# Designing a minibinder against RecX

Target, the regulatory protein RecX from Cytophagales: MERSDLLKHAKAKAAKYCAGRERSPKQVLDKCQAWELTEEEALELLQQLVHERFVDEHRFARAFCHDKFEFNQWGKIRIRQELSRHQVSESAMSEGLTAISDERYEQVLQDLASRKWESLHREENDWVRKQKTMAYLMRKGFEMSLVSSITDQLPHTNS

Starting binder, 65 residues: GKFTNKELVDIFEAGFVYLLPNYKPSQETGEEYAMALMELEDAKDPEKVVKKLIALAKKIIKEAQ

In silico complex, binder last:
């Protein structure tokens, strides 16, 4: 197979890979490496995909943040940490995280707090039950100040 | 025997439940501890993450002094 035919085939595969869902530049470069493209060839292919709008790190970050928040109920700290593994720009990451409304964010946090508290009904010590709820929410990636504020209110809702 | 990642997470989460009210970590350090717990869950090298958690627990205790 001639090199020019291999590269044409790689572009077709990359476009198909991107059409299925949003892909980060890192994901595309990793695929190019698996297809045995040189680093220079992979960067050139990525530039073509970006120019043709198959790859857009801002679209990727928005989709990632939306999906992890809405379907995995992750807080922004956890979303940022996982998104950084994709090596997207700070601009793209900030845009995706900012798209999550404060109102929706606090509603999901409140709902998670209440559900976790209720699941711990066998914990007879309310102070321990509160601390376990707080630790769980922080592990989901919610900010300590928000978690502390919401968990301080739980005994009044569980009377 | 060796602990699984899940067993290690349970141990260090119990530690966090103790540290939160008794030492009241700074927001930054408490959030670092929680994220290291998440890291431990899927860690390929759990010993490295355990060392990080131990260091963060020591930092939390020292900050309270």
């Amino acid at each position: 197979m001639e090199r020019s035919d291999l590269l044409k085939h790689a572009k077709a595969k990359a476009a198909k890979y991107c059409a299925g869902r949003e892909r980060s530049p890192k994901q595309v470069l990793d695929k190019c490496q698996a297809w045995e493209l040189t680093e220079e060839e992979a960067l050139e292919l990525l530039q073509q995909l970006v120019h043709e709008r198959f790859v857009d790190e801002h679209r990727f970050a928005r989709a990632f943040c939306h999906d992890k928040f809405e379907f995995n109920q992750w807080g922004k700290i956890r979303i940022r940490q996982e998104l950084s593994r994709h090596q997207v720009s700070e601009s793209a990451m900030s845009e995706g995280l900012t798209a999550i409304s404060d109102e929706r964010y606090e509603q999901v946090l409140q709902d998670l707090a209440s559900r976790k508290w209720e699941s711990l009904h066998r914990e007879e010590n309310d102070w321990v039950r509160k601390q376990k709820t707080m630790a769980y929410l922080m592990r989901k990636g919610f900010e300590m100040s928000l978690v502390s504020s919401i968990t301080d209110q739980l005994p009044h809702t569980n009377s | 025997g060796k602990f699984t990642n899940k067993e290690l997470v349970d141990i260090f989460e119990a530690g966090f439940v103790y540290l939160l009210p008794n030492y009241k970590p700074s927001q930054e350090t408490g959030e670092e501890y929680a994220m290291a717990l998440m890291e431990l869950e899927d860690a390929k090298d759990p010993e490295k993450v355990v060392k990080k958690l131990i260091a963060l627990a020591k930092k939390i205790i020292k900050e309270a002094q």

The site on RecX is mostly helical and combines nonpolar side chains (I77, M134, A135, M138, M144) with basic ones (R78, K132, R139). In the starting design, binder helix 1 lies along the target stretch from W127 to R139. Binder helix 2 meets target I77, R78 and Q81, along with the stretch from M138 to M144.

All structures and binding effects here are computed, and it would take experiments to confirm them. Each candidate adds mutations to the template, the best binder so far, which is initially the starting design.

## 1. E28K+M35R

Both positions are in binder helix 2. E28 has no lasting contact with the target, while M35 rests against RecX I77, R78, Q81, R139 and G141. Assuming the binder acquires E28K+M35R, the complex is predicted to be far less stable.

No reliable bound arrangement emerges, and the template stays. The combined shift toward positive charge may suit this basic site poorly, but neither mutation can be blamed individually.

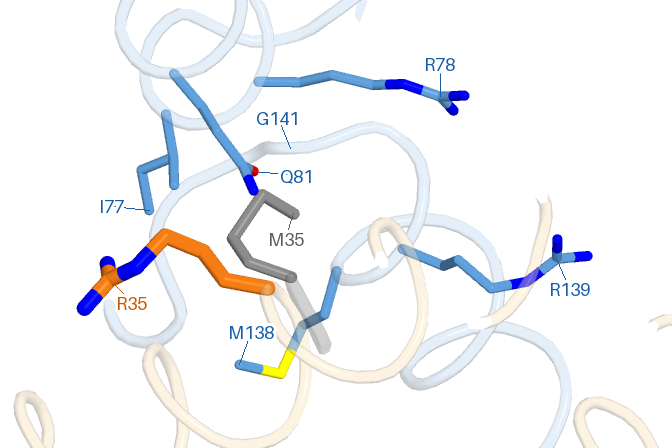
M35R, with the old side chain in gray, the new one in orange, and target I77, R78, Q81, M138, R139 and G141 in blue. Each close-up shows one of several predicted models, with close polar atoms joined by dashes; only those that persist from model to model count as bonds in the text.

## 2. F16V+E31F

F16 in helix 1 covers target A135 and M138. E31 in helix 2 contacts target I77 and M144 and hydrogen-bonds to the M144 backbone. F16V+E31F is expected to lower affinity sharply.

The candidate cannot be placed with confidence and is dropped. Valine has less reach than phenylalanine, and a phenyl ring at 31 cannot form glutamate's hydrogen bond, so both helices may lose their hold.

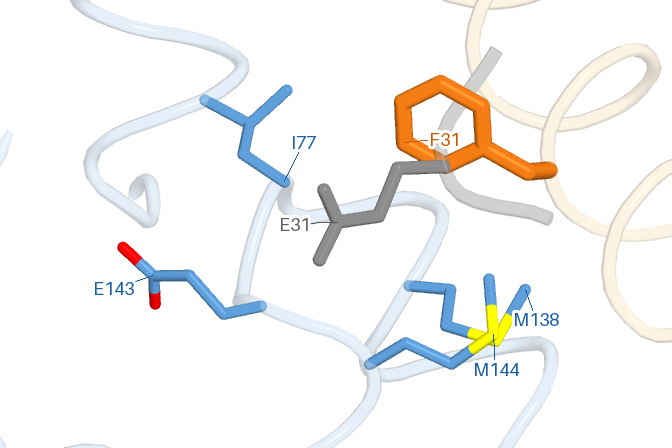
E31F beside target I77, M138, E143 and M144.

## 3. Q27M+E39N+E41W

In helix 2, Q27 grazes target M144 and S145, E39 grazes target Q81 and R85, and E41 forms a salt bridge with target R139. What Q27M+E39N+E41W does to predicted binding is weaken it greatly.

The bound geometry is uncertain, and the template is kept. Tryptophan's inability to form the salt bridge is a plausible cause, though the other mutations may contribute.

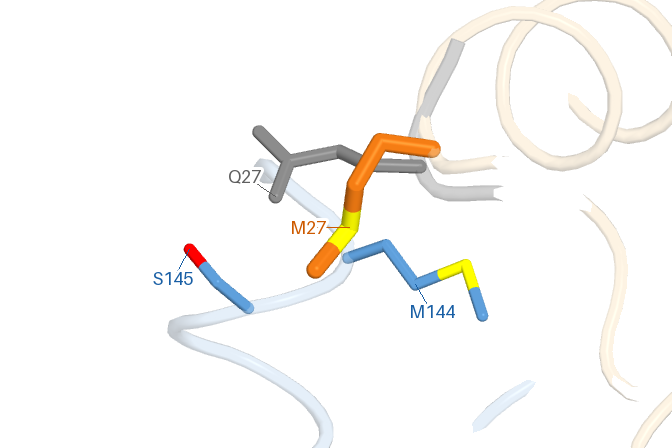
Q27M beside target M144 and S145.

## 4. E31G+M35N

On helix 2, E31 hydrogen-bonds to the backbone of target M144, and M35 lies across the target patch around I77 and Q81. The E31G+M35N candidate is predicted to associate with RecX far less readily than the template.

It finds no dependable position and is set aside. Both replacements offer less packing surface and favor helices less, which probably undermines this face of the binder.

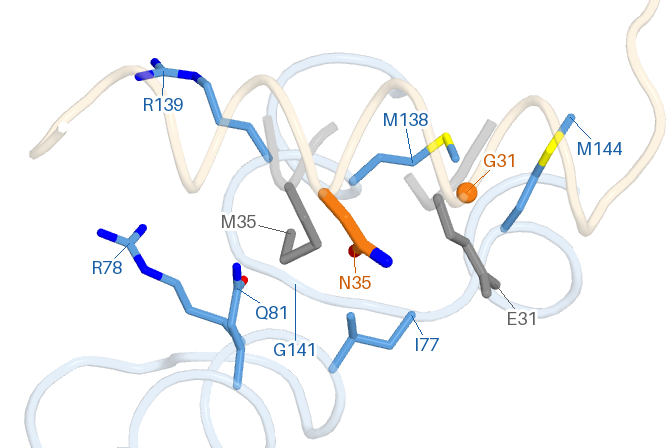
E31G+M35N among target I77, R78, Q81, R139 and M144.

## 5. F16L+M35R+M38I

F16 in helix 1 contacts target A135 and M138. In helix 2, M35 and M38 both meet target R78 and Q81, with M35 also reaching I77, R139 and G141. With F16L+M35R+M38I, the modelled complex is about as stable as before, so the template stays.

L16 keeps the phenylalanine's partners, suggesting that a large aliphatic group can serve here. R35 lies against target I77 and Q81, with a backbone hydrogen bond to Q81, and I38 touches target R78, Q81 and R139. Binder L20 loses target A135, while binder D42 comes near the like-charged target E82. Gains and losses may cancel.

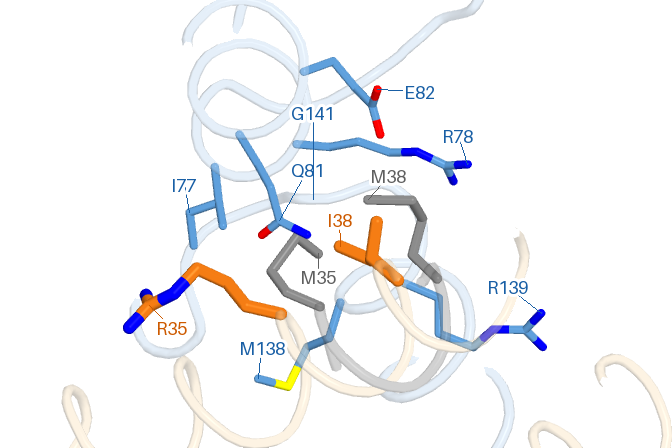
M35R+M38I among target I77, R78, Q81, E82 and R139.

## 6. V9Q+E13L

Both helix 1 residues face target R139: V9 brushes it and E13 forms a salt bridge with it. V9Q+E13L is expected to reduce affinity by a wide margin.

No trustworthy complex results, and the mutations are discarded. Leucine cannot balance the arginine's charge, a likely cost that cannot be separated from the effect of V9Q.

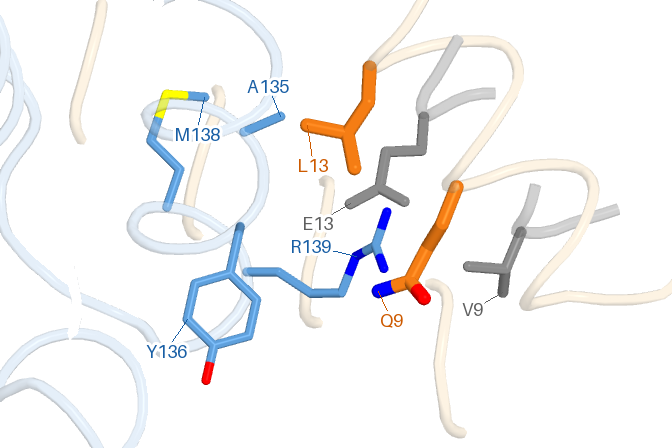
V9Q+E13L beside target A135, Y136, M138 and R139.

## 7. F16T+L20M+E39T

F16 and L20 in helix 1 together cover target M134, A135 and M138, while E39 in helix 2 only skims target Q81 and R85. The computed effect of F16T+L20M+E39T is much weaker binding.

The new contacts are unresolved, and the template stands. Small, polar threonine probably covers the nonpolar patch poorly at 16, and its branching may strain both helices.

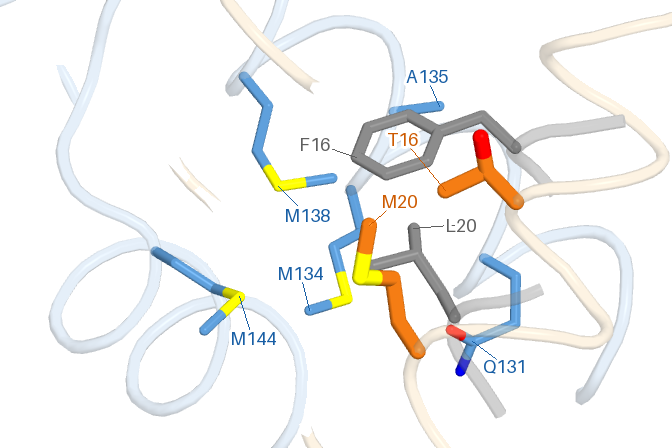
F16T+L20M beside target Q131, M134, A135, M138 and M144.

## 8. E13V+A34L

E13 in helix 1 pairs with target R139, and A34 in helix 2 sits against target M138. The E13V+A34L candidate is predicted to associate much less readily than the template.

It has no well-defined binding mode and is not kept. Valine removes a charge partner for the arginine, and leucine may be too large for the space alanine occupies.

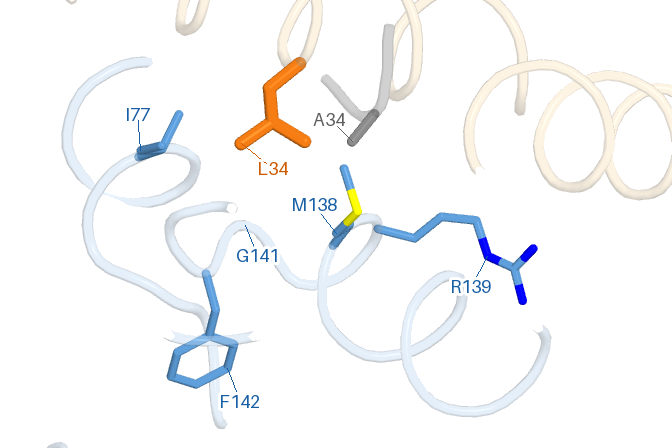
A34L among target I77, M138, R139, G141 and F142.

## 9. V17Y+E31Q+E39M

V17 in helix 1 touches target Q131 and K132. In helix 2, E31 engages target I77 and M144, and E39 lightly contacts target Q81 and R85. If the binder takes on V17Y+E31Q+E39M, the complex is predicted to be much less stable.

Its placement is unclear, so the template continues. Tyrosine may crowd the target helix, and neutral glutamine may be a poorer partner than glutamate for the target backbone.

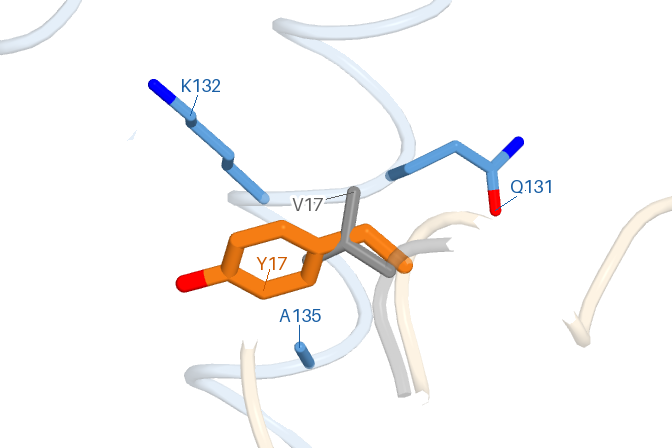
V17Y beside target Q131, K132 and A135.

## 10. F16S+L37F

F16 in helix 1 lies over target A135 and M138, and L37 in helix 2 just reaches target R139. F16S+L37F is expected to lower affinity severely.

The candidate yields no convincing complex and is dropped. Serine gives up the nonpolar bulk that leucine preserves in candidate 5, a likely cause, although the added ring at 37 could also interfere.

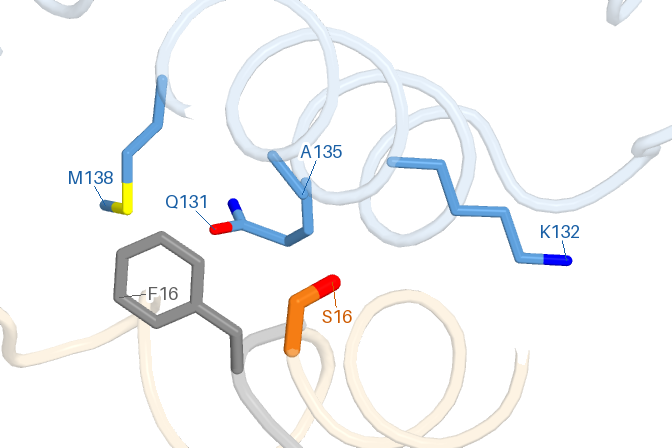
F16S beside target Q131, K132, A135 and M138.

## 11. V17H+Q27L

V17 in helix 1 meets target Q131 and K132, while Q27 in helix 2 sits at the fringe of target M144 and S145. What V17H+Q27L does to modelled binding is weaken it substantially.

No contacts can be assigned reliably, and the template is retained. Like tyrosine, histidine puts a ring at 17, hinting at limited room, but Q27L may share responsibility.

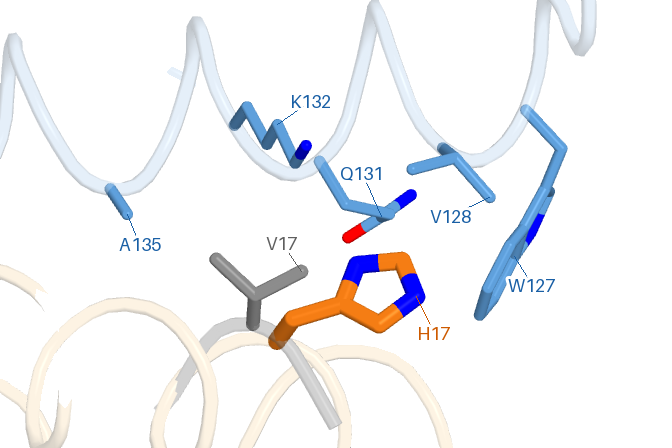
V17H beside target W127, V128, Q131, K132 and A135.

## 12. E13K+E31N+E41D

E13 in helix 1 and E41 in helix 2 both form salt bridges with target R139, and E31 bonds to the backbone of target M144. The E13K+E31N+E41D candidate is computed to associate far less readily than the template.

It lacks a credible bound orientation and is set aside. Lysine probably repels the arginine, while the shorter asparagine and aspartate may fall short of their partners.

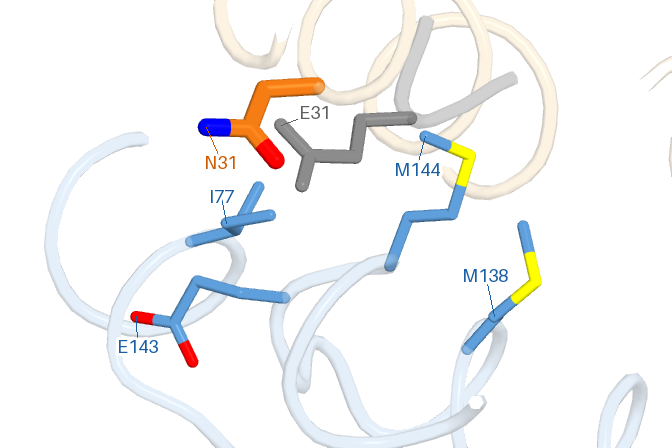
E31N beside target I77, M138, E143 and M144.

## 13. F16Q+A34L+E41W

F16 and A34 contact target M138 from helices 1 and 2 respectively, and E41 pairs with target R139. Assuming the binder acquires F16Q+A34L+E41W, the predicted complex is far less stable.

The interface is undetermined, and the template stays. Added polarity at 16, crowding at 34 and the missing charge at 41 could each contribute.

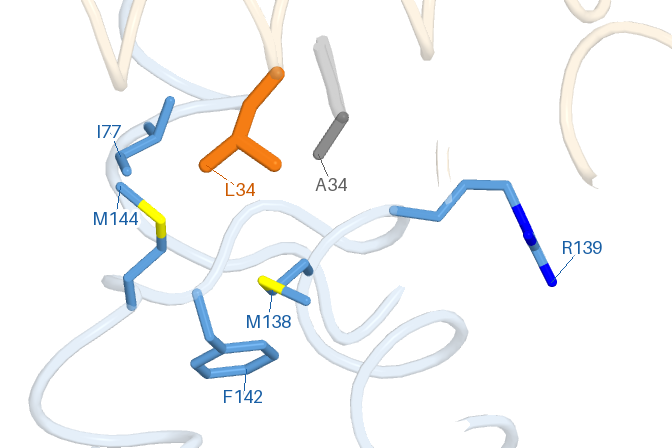
A34L among target I77, M138, R139, F142 and M144.

## 14. Q27E+E39Q+L56A

In helix 2, Q27 has glancing contact with target M144 and S145, as E39 does with target Q81 and R85. L56 in helix 3 has no regular target partner. Q27E+E39Q+L56A is expected to lower affinity greatly.

The candidate cannot be positioned reliably and is discarded. Such marginal contacts do not explain the loss, though L56A might loosen the binder's own fold.

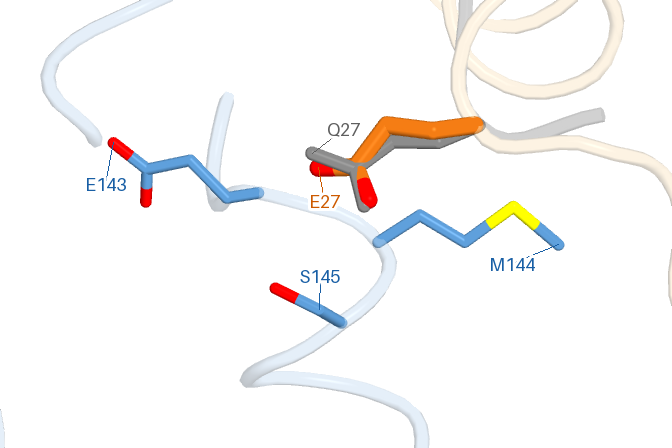
Q27E beside target E143, M144 and S145.

## 15. L20F+E41K

L20 in helix 1 rests on target M134 and A135, and E41 in helix 2 offsets the charge of target R139. The predicted effect of L20F+E41K is far weaker binding.

No secure binding geometry appears, and the template is unchanged. Lysine likely turns attraction to the arginine into repulsion, and phenylalanine may fit poorly at 20.

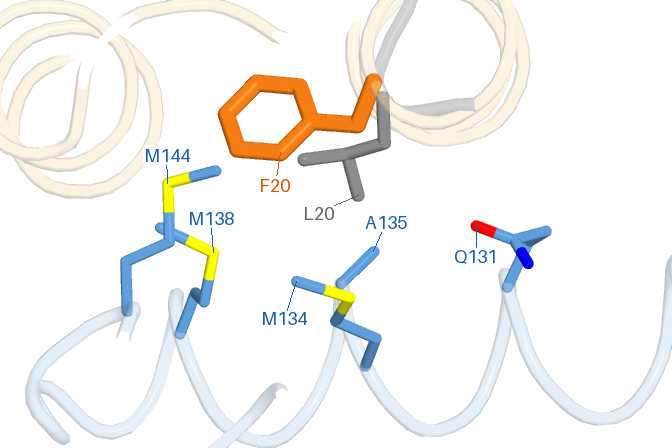
L20F, with the candidate laid onto the template's pose, beside target Q131, M134, A135, M138 and M144.

## 16. V17A+G30A

V17 in helix 1 contacts target Q131 and K132, and G30 in helix 2 is just within reach of target M138 and M144. The V17A+G30A candidate is predicted to associate far more readily than the template, and it becomes the new template.

Both alanines keep their predecessors' partners, and the contacts change elsewhere. Binder V9 settles against target R139, and binder E13 gains contact with target A135 and a hydrogen bond to the Y136 backbone. Binder E31 and M35 lose their packing against target M144 and R78, respectively.

A smaller residue at 17 may let helix 1 sit closer, consistent with the results for tyrosine and histidine there. Replacing glycine with alanine may also steady helix 2. Neither mutation is tested alone, so the credit belongs to the pair.

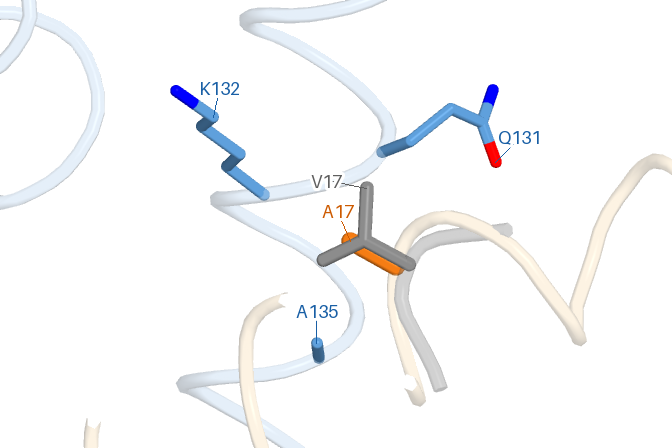
V17A beside target Q131, K132 and A135.

## 17. F3L+P21A+M35R

F3 lies in a loop without persistent target contact, and P21 in helix 1 touches target W127 and Q131. In this template, M35 of helix 2 contacts target I77 and Q81, with a backbone hydrogen bond to Q81. With F3L+P21A+M35R, the complex is predicted to be more stable, and all three mutations are carried forward.

L3 stays out of the interface, and R35 retains methionine's contacts. A21 keeps proline's partners and adds a backbone hydrogen bond to target W127. Binder L20 gains target Q131, and binder D42 forms a salt bridge with target R85 while nearing the like-charged E82. Binder A17 loses target Q131, and binder E13 loses its hydrogen bond to target Y136. Removing proline may free the backbone to meet the tryptophan, but the individual effects are not separated.

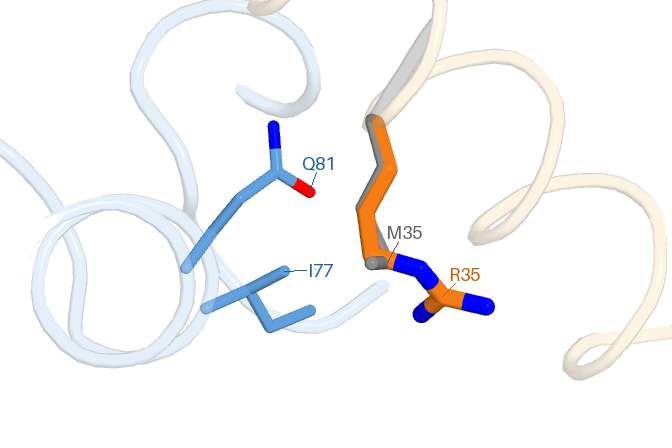
M35R beside target I77 and Q81.

## What RecX wants from a binder

The best design overall carries F3L+V17A+P21A+G30A+M35R and is predicted to bind far better than the starting design, with a confidently modelled interface.

Final sequence: GKLTNKELVDIFEAGFAYLLANYKPSQETAEEYARALMELEDAKDPEKVVKKLIALAKKIIKEAQ

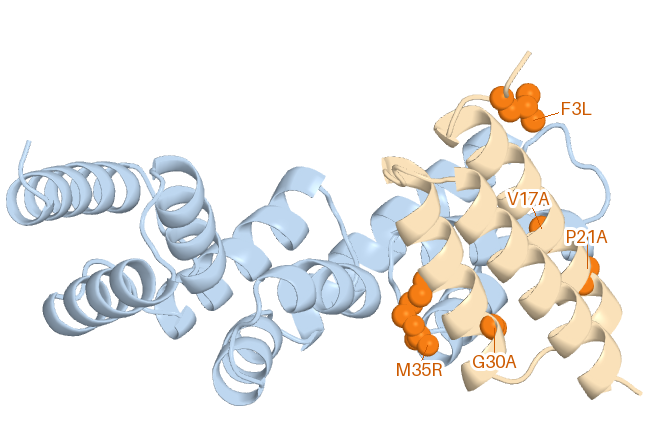
The whole final complex, with the target in pale blue, the binder in pale orange and the side chains that differ from the start as orange spheres.

The predictions favor nonpolar cover for target M134, A135 and M138: a large hydrophobic residue at binder position 16 (phenylalanine, with leucine tolerated in one combination), leucine at 20 and alanine at 34. They also favor alanine at 17, 21 and 30, where the binder helices approach target K132, W127 and M144, respectively.

Around that patch, the favored design keeps its acids. Binder E13 and E41 pair with target R139, with E41 also reaching target R78. Binder E31 hydrogen-bonds to the backbone of target M144, and binder D42 pairs with target R85. Position 35 suits a long side chain, methionine or arginine, against target I77 and Q81, while binder M38 covers target R78 and R139.

The predictions disfavor combinations that replace the glutamates at 13, 31 or 41, put small or polar residues at 16, or add bulk at 17 or 34. Candidates that alter Q27 or E39 also fare badly, so light contact is no guarantee that a position is free to change. Because every candidate carries several mutations, these preferences for single positions remain inferences.